# Reshaping an antibody against a lactococcin 972 family bacteriocin

The surface this antibody covers is a patch of short strands and loops on a lactococcin 972 family bacteriocin from Cellulomonas. A pair of arginines lies toward one side and an aspartate toward the other, with a tyrosine, a proline and several small residues filling out the site.

The target sequence: MHSRRTITTLTLSAALALGGLTAATPAQAYDYLHDGVRIRSEPYTYAGVVGAGYPGQGAERLGLRQGSTYSYSNQWGTGTSSLWARNRNLVTGAVGWSGSFLIS

The starting antibody Fv: VH: QVQLVQSGAELKKPGSSVKVSCKASGYTFTGFYMNWVKQAPGQGLEWIGRIYPGRDKIHYNQDFKDKATLTVDKSTNTAYMELSSLRSEDTAVYYCARLPNLGLSDWGQGTLVTVSS VL: DIQMTQSPSTLSASVGDRVTITCKASENIEDDLSWYQQKPGKAPKLLIYGASTLETGVPSRFSGSGSGTDFTLTISSLQPDDFATYYCGQLDSSSMTFGQGTKVEVK

Predicted structure:
């Protein structure tokens, strides 16, 4: 499980709704780890590109699947993986498959 | 619909500077790189650089790093390119172009900059 | 730096012809290749990105193929509107490089 995180918290309204639980914490969005992360129609490096992701746009992870092998490079090093994430670009709305280690 | 509207043509003397504007509409300005491209008369396309308004990120073509300065004004959704120390070889049409995916999908109409004495 | 070399520099063709333009990268660029059309006095227009993905609104007679270093733009049946100059472009995380262009002209 790499770069995957989901946080859900419930909050009552700030000043006056603290009679019980809660806080609404923003759901953590994932993000693209480099410029031009491909969003593909299928979890394969040869599948057509349906969009791209750029750091700061944010991504919603929708699922995981094994696919073709891709290379990645991030702050921890370089490697290869066959794990793909179905994701939605939060700025453009594009939905498709990206290498899972290219999204945090 | 995405629109990129550039400032009008400029006639400049050698040694001066010019600032070309590109006003964007129809999309989230801070979410995409804005690119700048030079086309000298009768010549091909030459990439100048790109700027990401939502992050403090700028990339320049090495050939333009001492010629061009890219900035944005997020409050007006406007990208700018300033060319300094103008010379006759800077005479060209300059385009702004948005990078939404893996190609330059949206282009401004171009700004002719003419440098002559 | 990555160099993009287009062939041919000029191409004479008739309406209805199948037209093929090639673009060669000096090193492996995977699918990081786009194609643009430009007519005199107008801004370039994106046709294809990601080597083979057709931009919205571009006629289906245009297609792109290739990966690695060798890429092809094909017009399956040339139309009068297709006489123009075509550029390939390579885009990476920090730069962009265009080919020198291919002019497609009548005859």
């Amino acid at each position: 499980m790499h770069s995957r995180r989901t946080i859900t918290t419930l909050t009552l309204s700030a000043a006056l709704a603290l009679g019980g639980l809660t806080a609404a914490t923003p759901a953590q969005a994932y993000d693209y780890l480099h410029d031009g992360v491909r969003i593909r129609s299928e979890p394969y490096t040869y599948a057509g590109v349906v969009g791209a992701g750029y750091p700061g746009q944010g991504a919603e992870r929708l699922g995981l699947r094994q696919g073709s092998t891709y290379s990645y490079s991030n702050q921890w090093g370089t490697g290869t993986s066959s794990l793909w994430a179905r994701n939605r670009n939060l700025v453009t709305g594009a939905v498709g498959w990206s290498g899972s280690f290219l999204i945090s | 619909q995405v629109q990129l509207v550039q400032s009008g043509a400029e006639l400049k003397k050698p040694g001066s500077s010019v600032k070309v504007s590109c006003k964007a509409s129809g999309y989230t300005f801070t979410g995409f790189y804005m690119n700048w491209v030079k086309q000298a008369p009768g010549q091909g396309l030459e990439w100048i650089g790109r700027i990401y308004p939502g992050r403090d990120k700028i990339h320049y073509n090495q050939d333009f790093k001492d010629k061009a300065t890219l900035t944005v004004d997020k409050s007006t959704n406007t990208a700018y390119m300033e060319l300094s120390s103008l010379r006759s070889e800077d005479t060209a049409v300059y385009y702004c172009a948005r990078l939404p995916n893996l190609g330059l999908s949206d282009w401004g109409q171009g700004t002719l900059v003419t440098v002559s004495s | 730096d990555i160099q993009m070399t287009q062939s041919p520099s000029t191409l004479s063709a008739s309406v209805g012809d199948r037209v093929t333009i090639t673009c060669k990268a000096s090193e492996n660029i995977e699918d990081d290749l786009s194609w643009y059309q430009q007519k005199p006095g107008k801004a370039p227009k994106l046709l294809i990105y990601g080597a083979s993905t057709l931009e919205t609104g571009v006629p289906s007679r245009f297609s792109g193929s290739g990966s690695g270093t060798d890429f092809t733009l094909t017009i399956s049946s040339l139309q009068p509107d297709d006489f123009a100059t075509y550029y390939c472009g390579q885009l990476d995380s920090s730069s962009m490089t265009f080919g020198q262009g291919t002019k497609v002209e009548v005859k």

Every structure and outcome here is computed, with binding judged from predicted complexes and never measured. Antibody residues carry H: for the heavy chain or L: for the light, and residues without a prefix belong to the target. Numbering runs sequentially along each chain.

At the outset, the heavy chain meets Asp35, the stretch around Tyr54 and the loop holding Val91, while light-chain aspartates face Arg38 and Arg40. Each mutant is built on, and compared with, the best design so far: the incumbent.

## H:Tyr33 to Phe

H:Tyr33, in CDR-H1, hydrogen-bonds to Asp35 and rests against both Asp35 and Tyr54. With Phe here, the complex is predicted to form far less readily.

The mutant has no reliable docked position. Phe keeps the ring and lacks only the hydroxyl, which suggests that Asp35 needs a polar partner here.

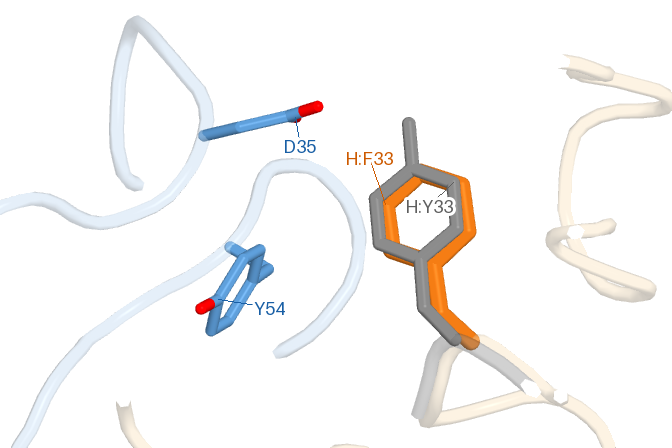
H:Tyr33 to Phe beside Asp35 and Tyr54, with the old side chain in gray, the new one in orange and target residues in blue. Dashes in these pictures mark polar contacts in a single prediction; the text goes by what most predictions agree on, which may be fewer bonds.

## H:Tyr33 to Ser

Ser replaces the same tyrosine, the partner of Asp35 and Tyr54, with a hydroxyl on a short side chain. This mutant is predicted to bind less avidly than the incumbent.

Its placement is also uncertain. Ser probably cannot reach as far as Tyr, though nothing in the contacts explains why it suffers less than Phe.

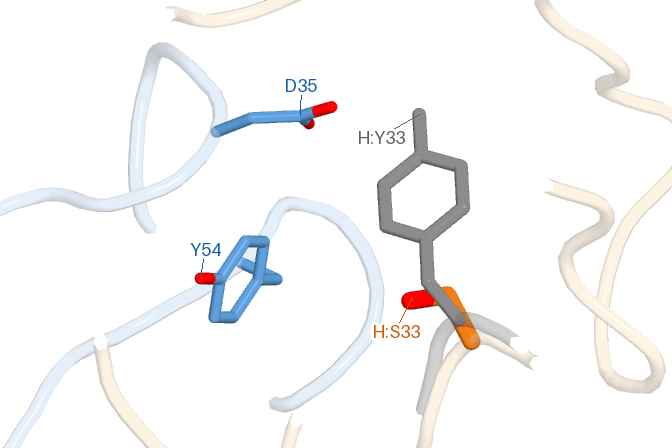
H:Tyr33 to Ser, shown with Asp35 and Tyr54.

## H:Arg55 to Val

In CDR-H2, H:Arg55 lies against Pro55 and hydrogen-bonds to its backbone. The predicted affinity with Val trails the incumbent's.

Val makes no lasting contact with the target, presumably because it has neither arginine's reach nor its hydrogen-bond donors.

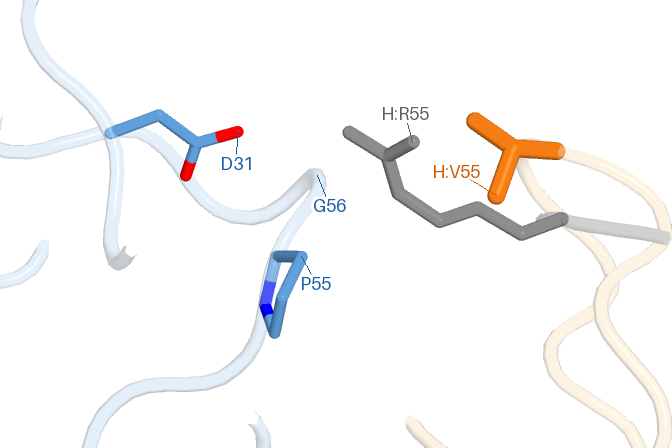
H:Arg55 to Val, with the target's Asp31, Pro55 and Gly56.

## H:Tyr52 to Phe and H:Ser105 to Ala

H:Tyr52, in CDR-H2, hydrogen-bonds to the Pro55 backbone, while H:Ser105 in CDR-H3 has no consistent target contact. Modelling the pair suggests better binding, and this mutant becomes the incumbent.

H:Phe52 settles against Tyr54, and H:Ala105 stays out of contact. Ring packing may be worth more here than the lost hydrogen bond, but neither change can be credited alone.

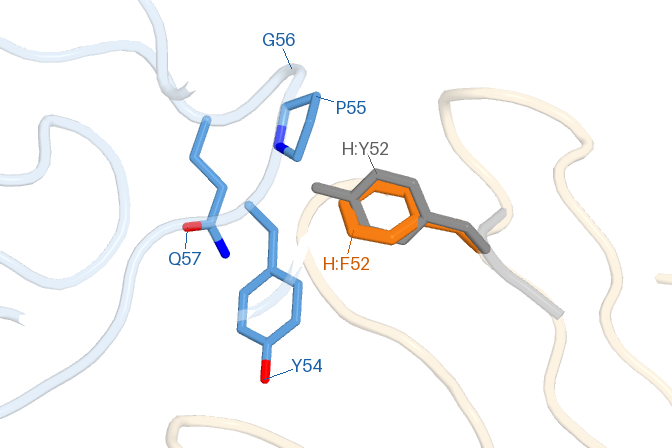
H:Tyr52 to Phe near Tyr54, Pro55, Gly56 and Gln57.

## H:Tyr33 to His and L:Asp31 to Gln

H:Tyr33 engages Asp35 and Tyr54, and L:Asp31 in CDR-L1 forms salt bridges with Arg38 and Arg40. For the double mutant, the computed result is a large loss in binding.

No dependable pose emerges. His is shorter than Tyr and Gln has no charge to offer the arginines, so either could be responsible.

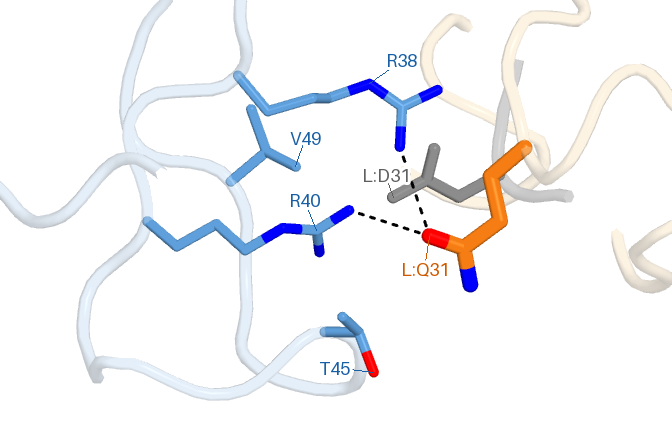
L:Asp31 to Gln, with Arg38, Arg40, Thr45 and Val49.

## H:Leu99 to Arg

H:Leu99, in CDR-H3, sits against the ring of Tyr54. If it becomes Arg, the complex is expected to form much less readily.

The antibody cannot be placed with confidence. A long, charged side chain probably fits badly where a compact, nonpolar one meets the ring.

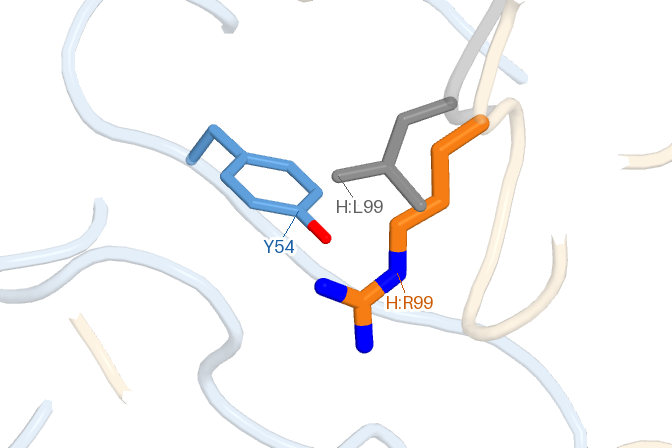
H:Leu99 to Arg beside Tyr54.

## L:Ser93 to Pro

L:Ser93, in CDR-L3, only grazes Asp35. The Pro mutant is predicted to bind about as well as the incumbent, and Ser stays.

Pro grazes Asp35 too, and a salt bridge appears between H:Arg50 and Asp35 without any evident benefit. This position seems peripheral enough to tolerate a rigid residue.

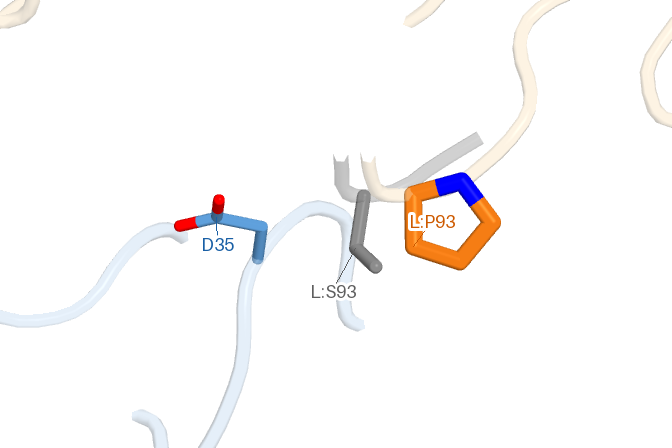
L:Ser93 to Pro, shown with Asp35.

## H:Leu102 to Val and L:Thr53 to Leu

H:Leu102 in CDR-H3 nestles among Arg38, Val49 and Ala52, and L:Thr53 in CDR-L2 hydrogen-bonds to the Val49 backbone. The modelled affinity after both changes falls far below the incumbent's.

The prediction settles on no trustworthy arrangement. Val shortens a well-fitted side chain and Leu removes a hydroxyl, and their effects cannot be separated.

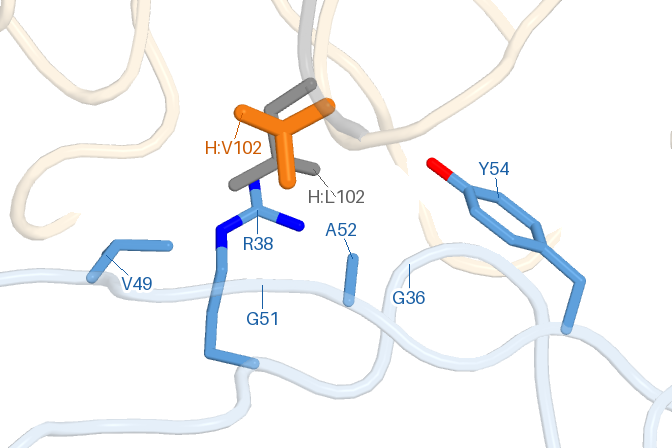
H:Leu102 to Val among Gly36, Arg38, Val49, Gly51, Ala52 and Tyr54.

## H:Arg55 to Tyr

In the current incumbent, H:Arg55 forms a salt bridge with Asp35 while still lying against Pro55. Calculations on the Tyr mutant suggest much poorer binding.

Its docking is unresolved. Together with the Val result, this implies that the position needs a flexible, positive side chain, which bulk alone cannot replace.

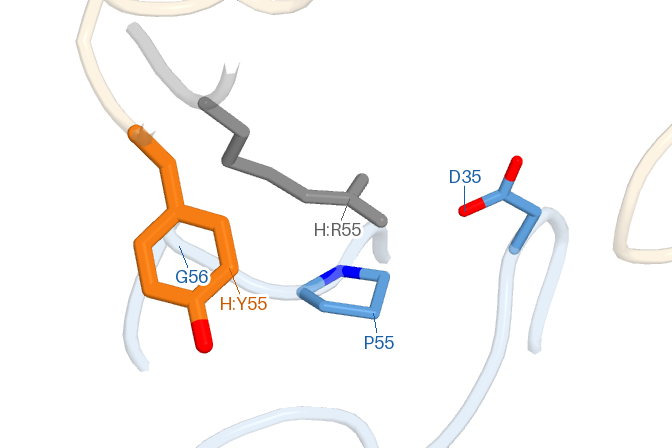
H:Arg55 to Tyr, with Asp35, Pro55 and Gly56.

## H:Pro100 to Val

H:Pro100, in CDR-H3, just brushes Tyr54. With Val, predicted binding shows a gain, and the change is carried forward.

Val itself has no regular target contact, but L:Tyr49 gains a hydrogen bond to the Val50 backbone. The benefit looks indirect: removing proline's backbone constraint may let the loop and its neighbors settle differently.

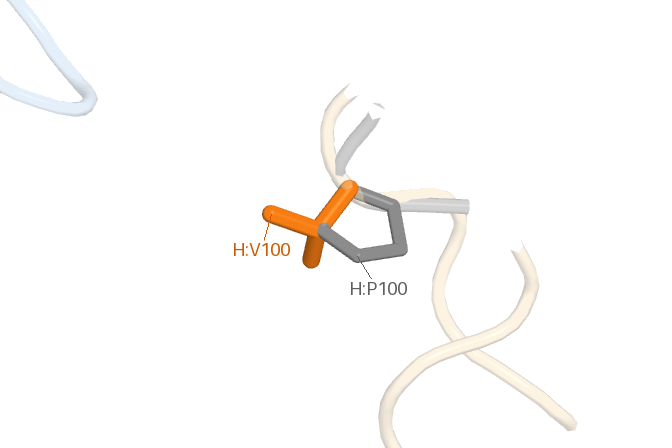
H:Pro100 to Val, with no target residue close enough to be drawn.

## L:Gly50 to Leu

L:Gly50, in CDR-L2, makes only glancing contact with Val49. With Leu in its place, the complex is predicted to form far less readily.

Leu does press against Val49, but H:Leu102 loses its own contact there. The H:Arg55 salt bridge to Asp35 also goes, and the backbone hydrogen bond to Tyr54 passes from H:Asn101 to H:Leu102. H:Arg55 picks up contact with Gly56. The added bulk appears to push the interface out of register.

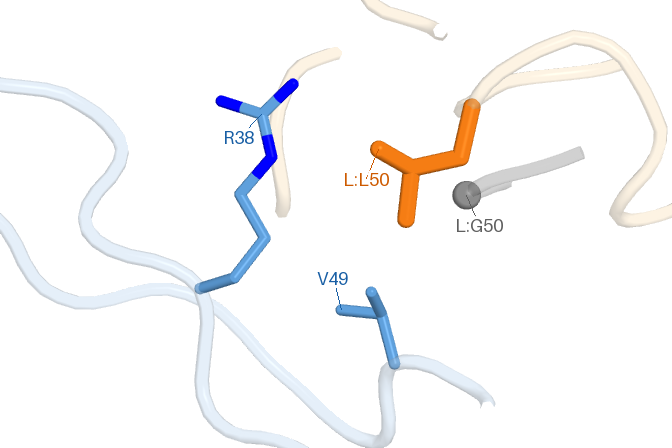
L:Gly50 to Leu beside Arg38 and Val49.

## H:Tyr33 to Lys

H:Tyr33 still hydrogen-bonds to Asp35 and leans on Tyr54. The Lys mutant is expected to bind less avidly than the incumbent.

Lys forms a salt bridge with Asp35 but gives up the ring's packing. H:Arg55 loses both Asp35 and Pro55, and other contacts reshuffle, including the backbone bond to Tyr54. The new charge probably just displaces H:Arg55 as the aspartate's partner.

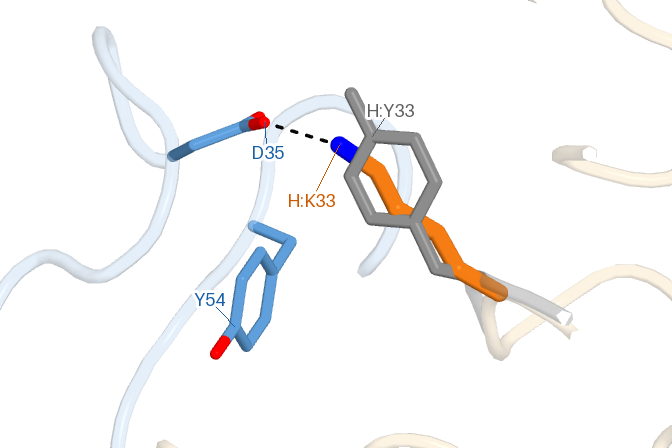
H:Tyr33 to Lys, shown with Asp35 and Tyr54.

## L:Tyr49 to Thr

L:Tyr49 is a framework residue that hydrogen-bonds to the Val50 backbone. The computed affinity with Thr is below the incumbent's.

Thr, apparently too short, loses touch with the target, and H:Leu102 slips off Val49. A new salt bridge from H:Arg50 to Asp35 and added packing of L:Asp32 against Arg38 do not seem to compensate.

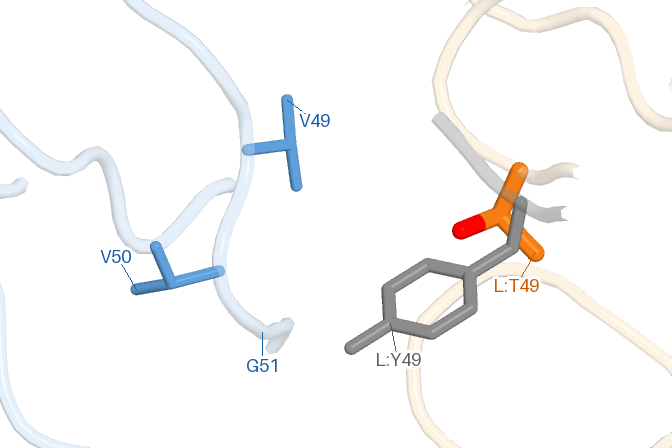
L:Tyr49 to Thr near Val49, Val50 and Gly51.

## H:Tyr33 to Glu and L:Asp31 to Asn

These changes replace the tyrosine that meets Asp35 and Tyr54 and the aspartate that pairs with Arg38 and Arg40. Modelling points to much poorer binding.

No convincing pose is found. Glu would put a negative charge beside Asp35, and Asn removes one facing the arginines, so both plausibly contribute.

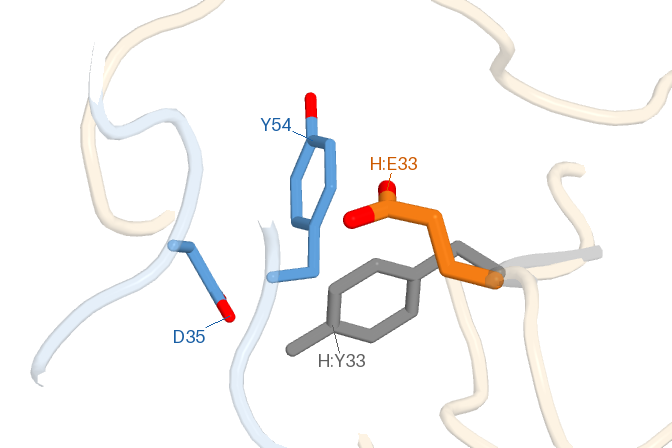
H:Tyr33 to Glu with Asp35 and Tyr54, the mutant laid onto the earlier design's pose.

## H:Gly31 to Lys

H:Gly31, in CDR-H1, hydrogen-bonds to Gln57 through its backbone. The computed result for Lys is a gain in binding, making this mutant the incumbent.

The Gln57 bond survives, and Lys adds a hydrogen bond to the Gly56 backbone while lying along Val91. Its hydrocarbon stem and polar tip seem to suit that mixed surface. Meanwhile, L:Tyr49 trades its Val50 hydrogen bond for packing against Val49.

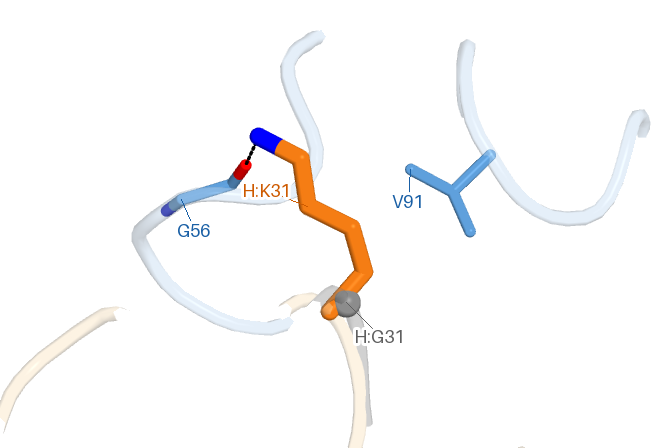
H:Gly31 to Lys beside Gly56 and Val91.

## H:Lys31 to Gly and H:Leu102 to Ile

H:Lys31 touches Gly56, Gln57 and Val91, and H:Leu102 fits among Arg38, Val49 and Ala52. After both changes, the complex is expected to form much less readily.

Gly keeps only the Gln57 bond, and Ile only the Arg38 contact. Reverting to Gly undoes the previous gain, but the size of the drop suggests that Ile, which branches closer to the backbone than Leu, also fits poorly.

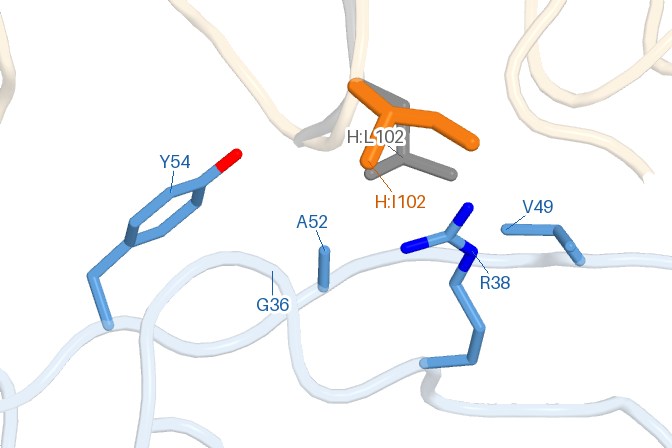
H:Leu102 to Ile among Gly36, Arg38, Val49, Ala52 and Tyr54.

## H:Tyr33 to Pro and H:Asn101 to Ser

H:Tyr33 engages Asp35 and Tyr54. H:Asn101, in CDR-H3, covers Gly51, hydrogen-bonds to the Ala52 backbone and uses its own backbone to bond with Tyr54. This mutant is predicted to bind less avidly than the incumbent.

Pro still touches Tyr54 but abandons Asp35, while Ser loses the Ala52 bond. Either loss could matter, even though H:Lys57 forms a salt bridge with Asp35 and L:Tyr49 returns from Val49 to Val50.

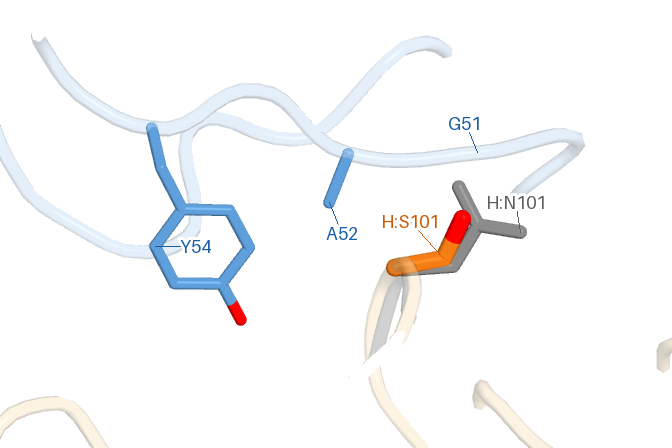
H:Asn101 to Ser, with Gly51, Ala52 and Tyr54.

## H:Lys31 to Thr and H:Phe52 to Leu

H:Lys31 reaches Gly56, Gln57 and Val91, while H:Phe52 now only skims Tyr54 and Pro55. The predicted affinity with Thr and Leu trails the incumbent's.

Thr retains Gln57 and Val91 but misses Gly56, and Leu only brushes Pro55. H:Arg55 switches from Asp35 to the target's Asp31, with H:Lys57 taking its place. H:Asn101 loses its Tyr54 bond, and H:Leu102 shifts from Val49 toward Gly36. The smaller side chains may let the interface slide, though neither can be blamed alone.

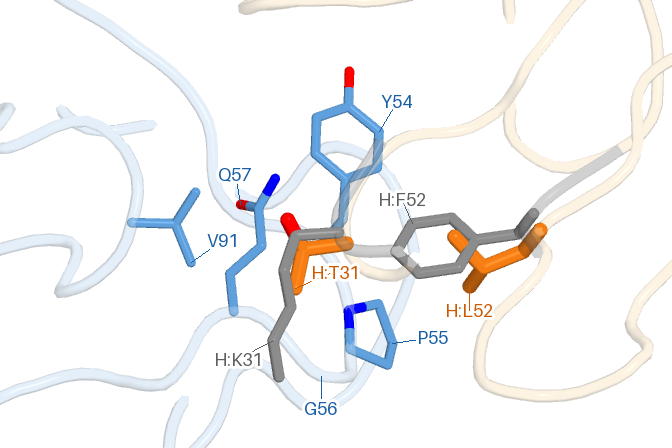
H:Lys31 to Thr and H:Phe52 to Leu, with Tyr54, Pro55, Gly56, Gln57 and Val91.

## The resulting antibody

The best design overall combines H:Gly31 to Lys, H:Tyr52 to Phe, H:Pro100 to Val and H:Ser105 to Ala. It is predicted to bind far better than the starting antibody, with a confidently modelled interface.

Its sequence: VH: QVQLVQSGAELKKPGSSVKVSCKASGYTFTKFYMNWVKQAPGQGLEWIGRIFPGRDKIHYNQDFKDKATLTVDKSTNTAYMELSSLRSEDTAVYYCARLVNLGLADWGQGTLVTVSS VL: DIQMTQSPSTLSASVGDRVTITCKASENIEDDLSWYQQKPGKAPKLLIYGASTLETGVPSRFSGSGSGTDFTLTISSLQPDDFATYYCGQLDSSSMTFGQGTKVEVK

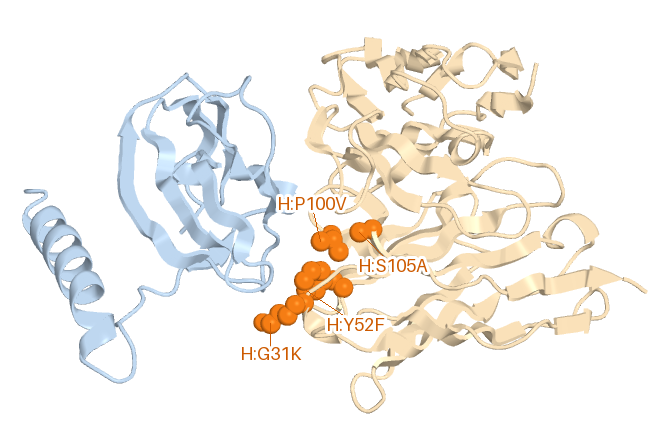
The whole final complex, with the target in pale blue, the antibody in pale orange and the side chains that differ from the start as orange spheres.

## What this target wants from a binder

Around Asp35 and Tyr54, the predictions favor H:Tyr33, which supplies both a ring and a hydroxyl, together with the long, positive H:Arg55 and nonpolar H:Leu99. No replacement tried at these positions holds up.

Along the strands, they favor H:Leu102 among Arg38, Val49 and Ala52, with L:Tyr49 alongside and a tiny L:Gly50 leaving room. The preferred design also keeps H:Asn101 and L:Thr53 bonding to the target's backbone, and L:Asp31 and L:Asp32 facing the arginines, although these were changed only in pairs or not at all.

Near Gly56 and Val91, the models prefer the long reach of H:Lys31, next to H:Phe32 against Val91 and Thr92. They also favor Val over Pro at H:100, and H:Phe52 with H:Ala105 as a pair.

They argue against adding charge at H:99, bulk at L:50 or early branching at H:102, and against new contacts that displace existing ones. An extra salt bridge to Asp35 is, by itself, no sign of better predicted binding.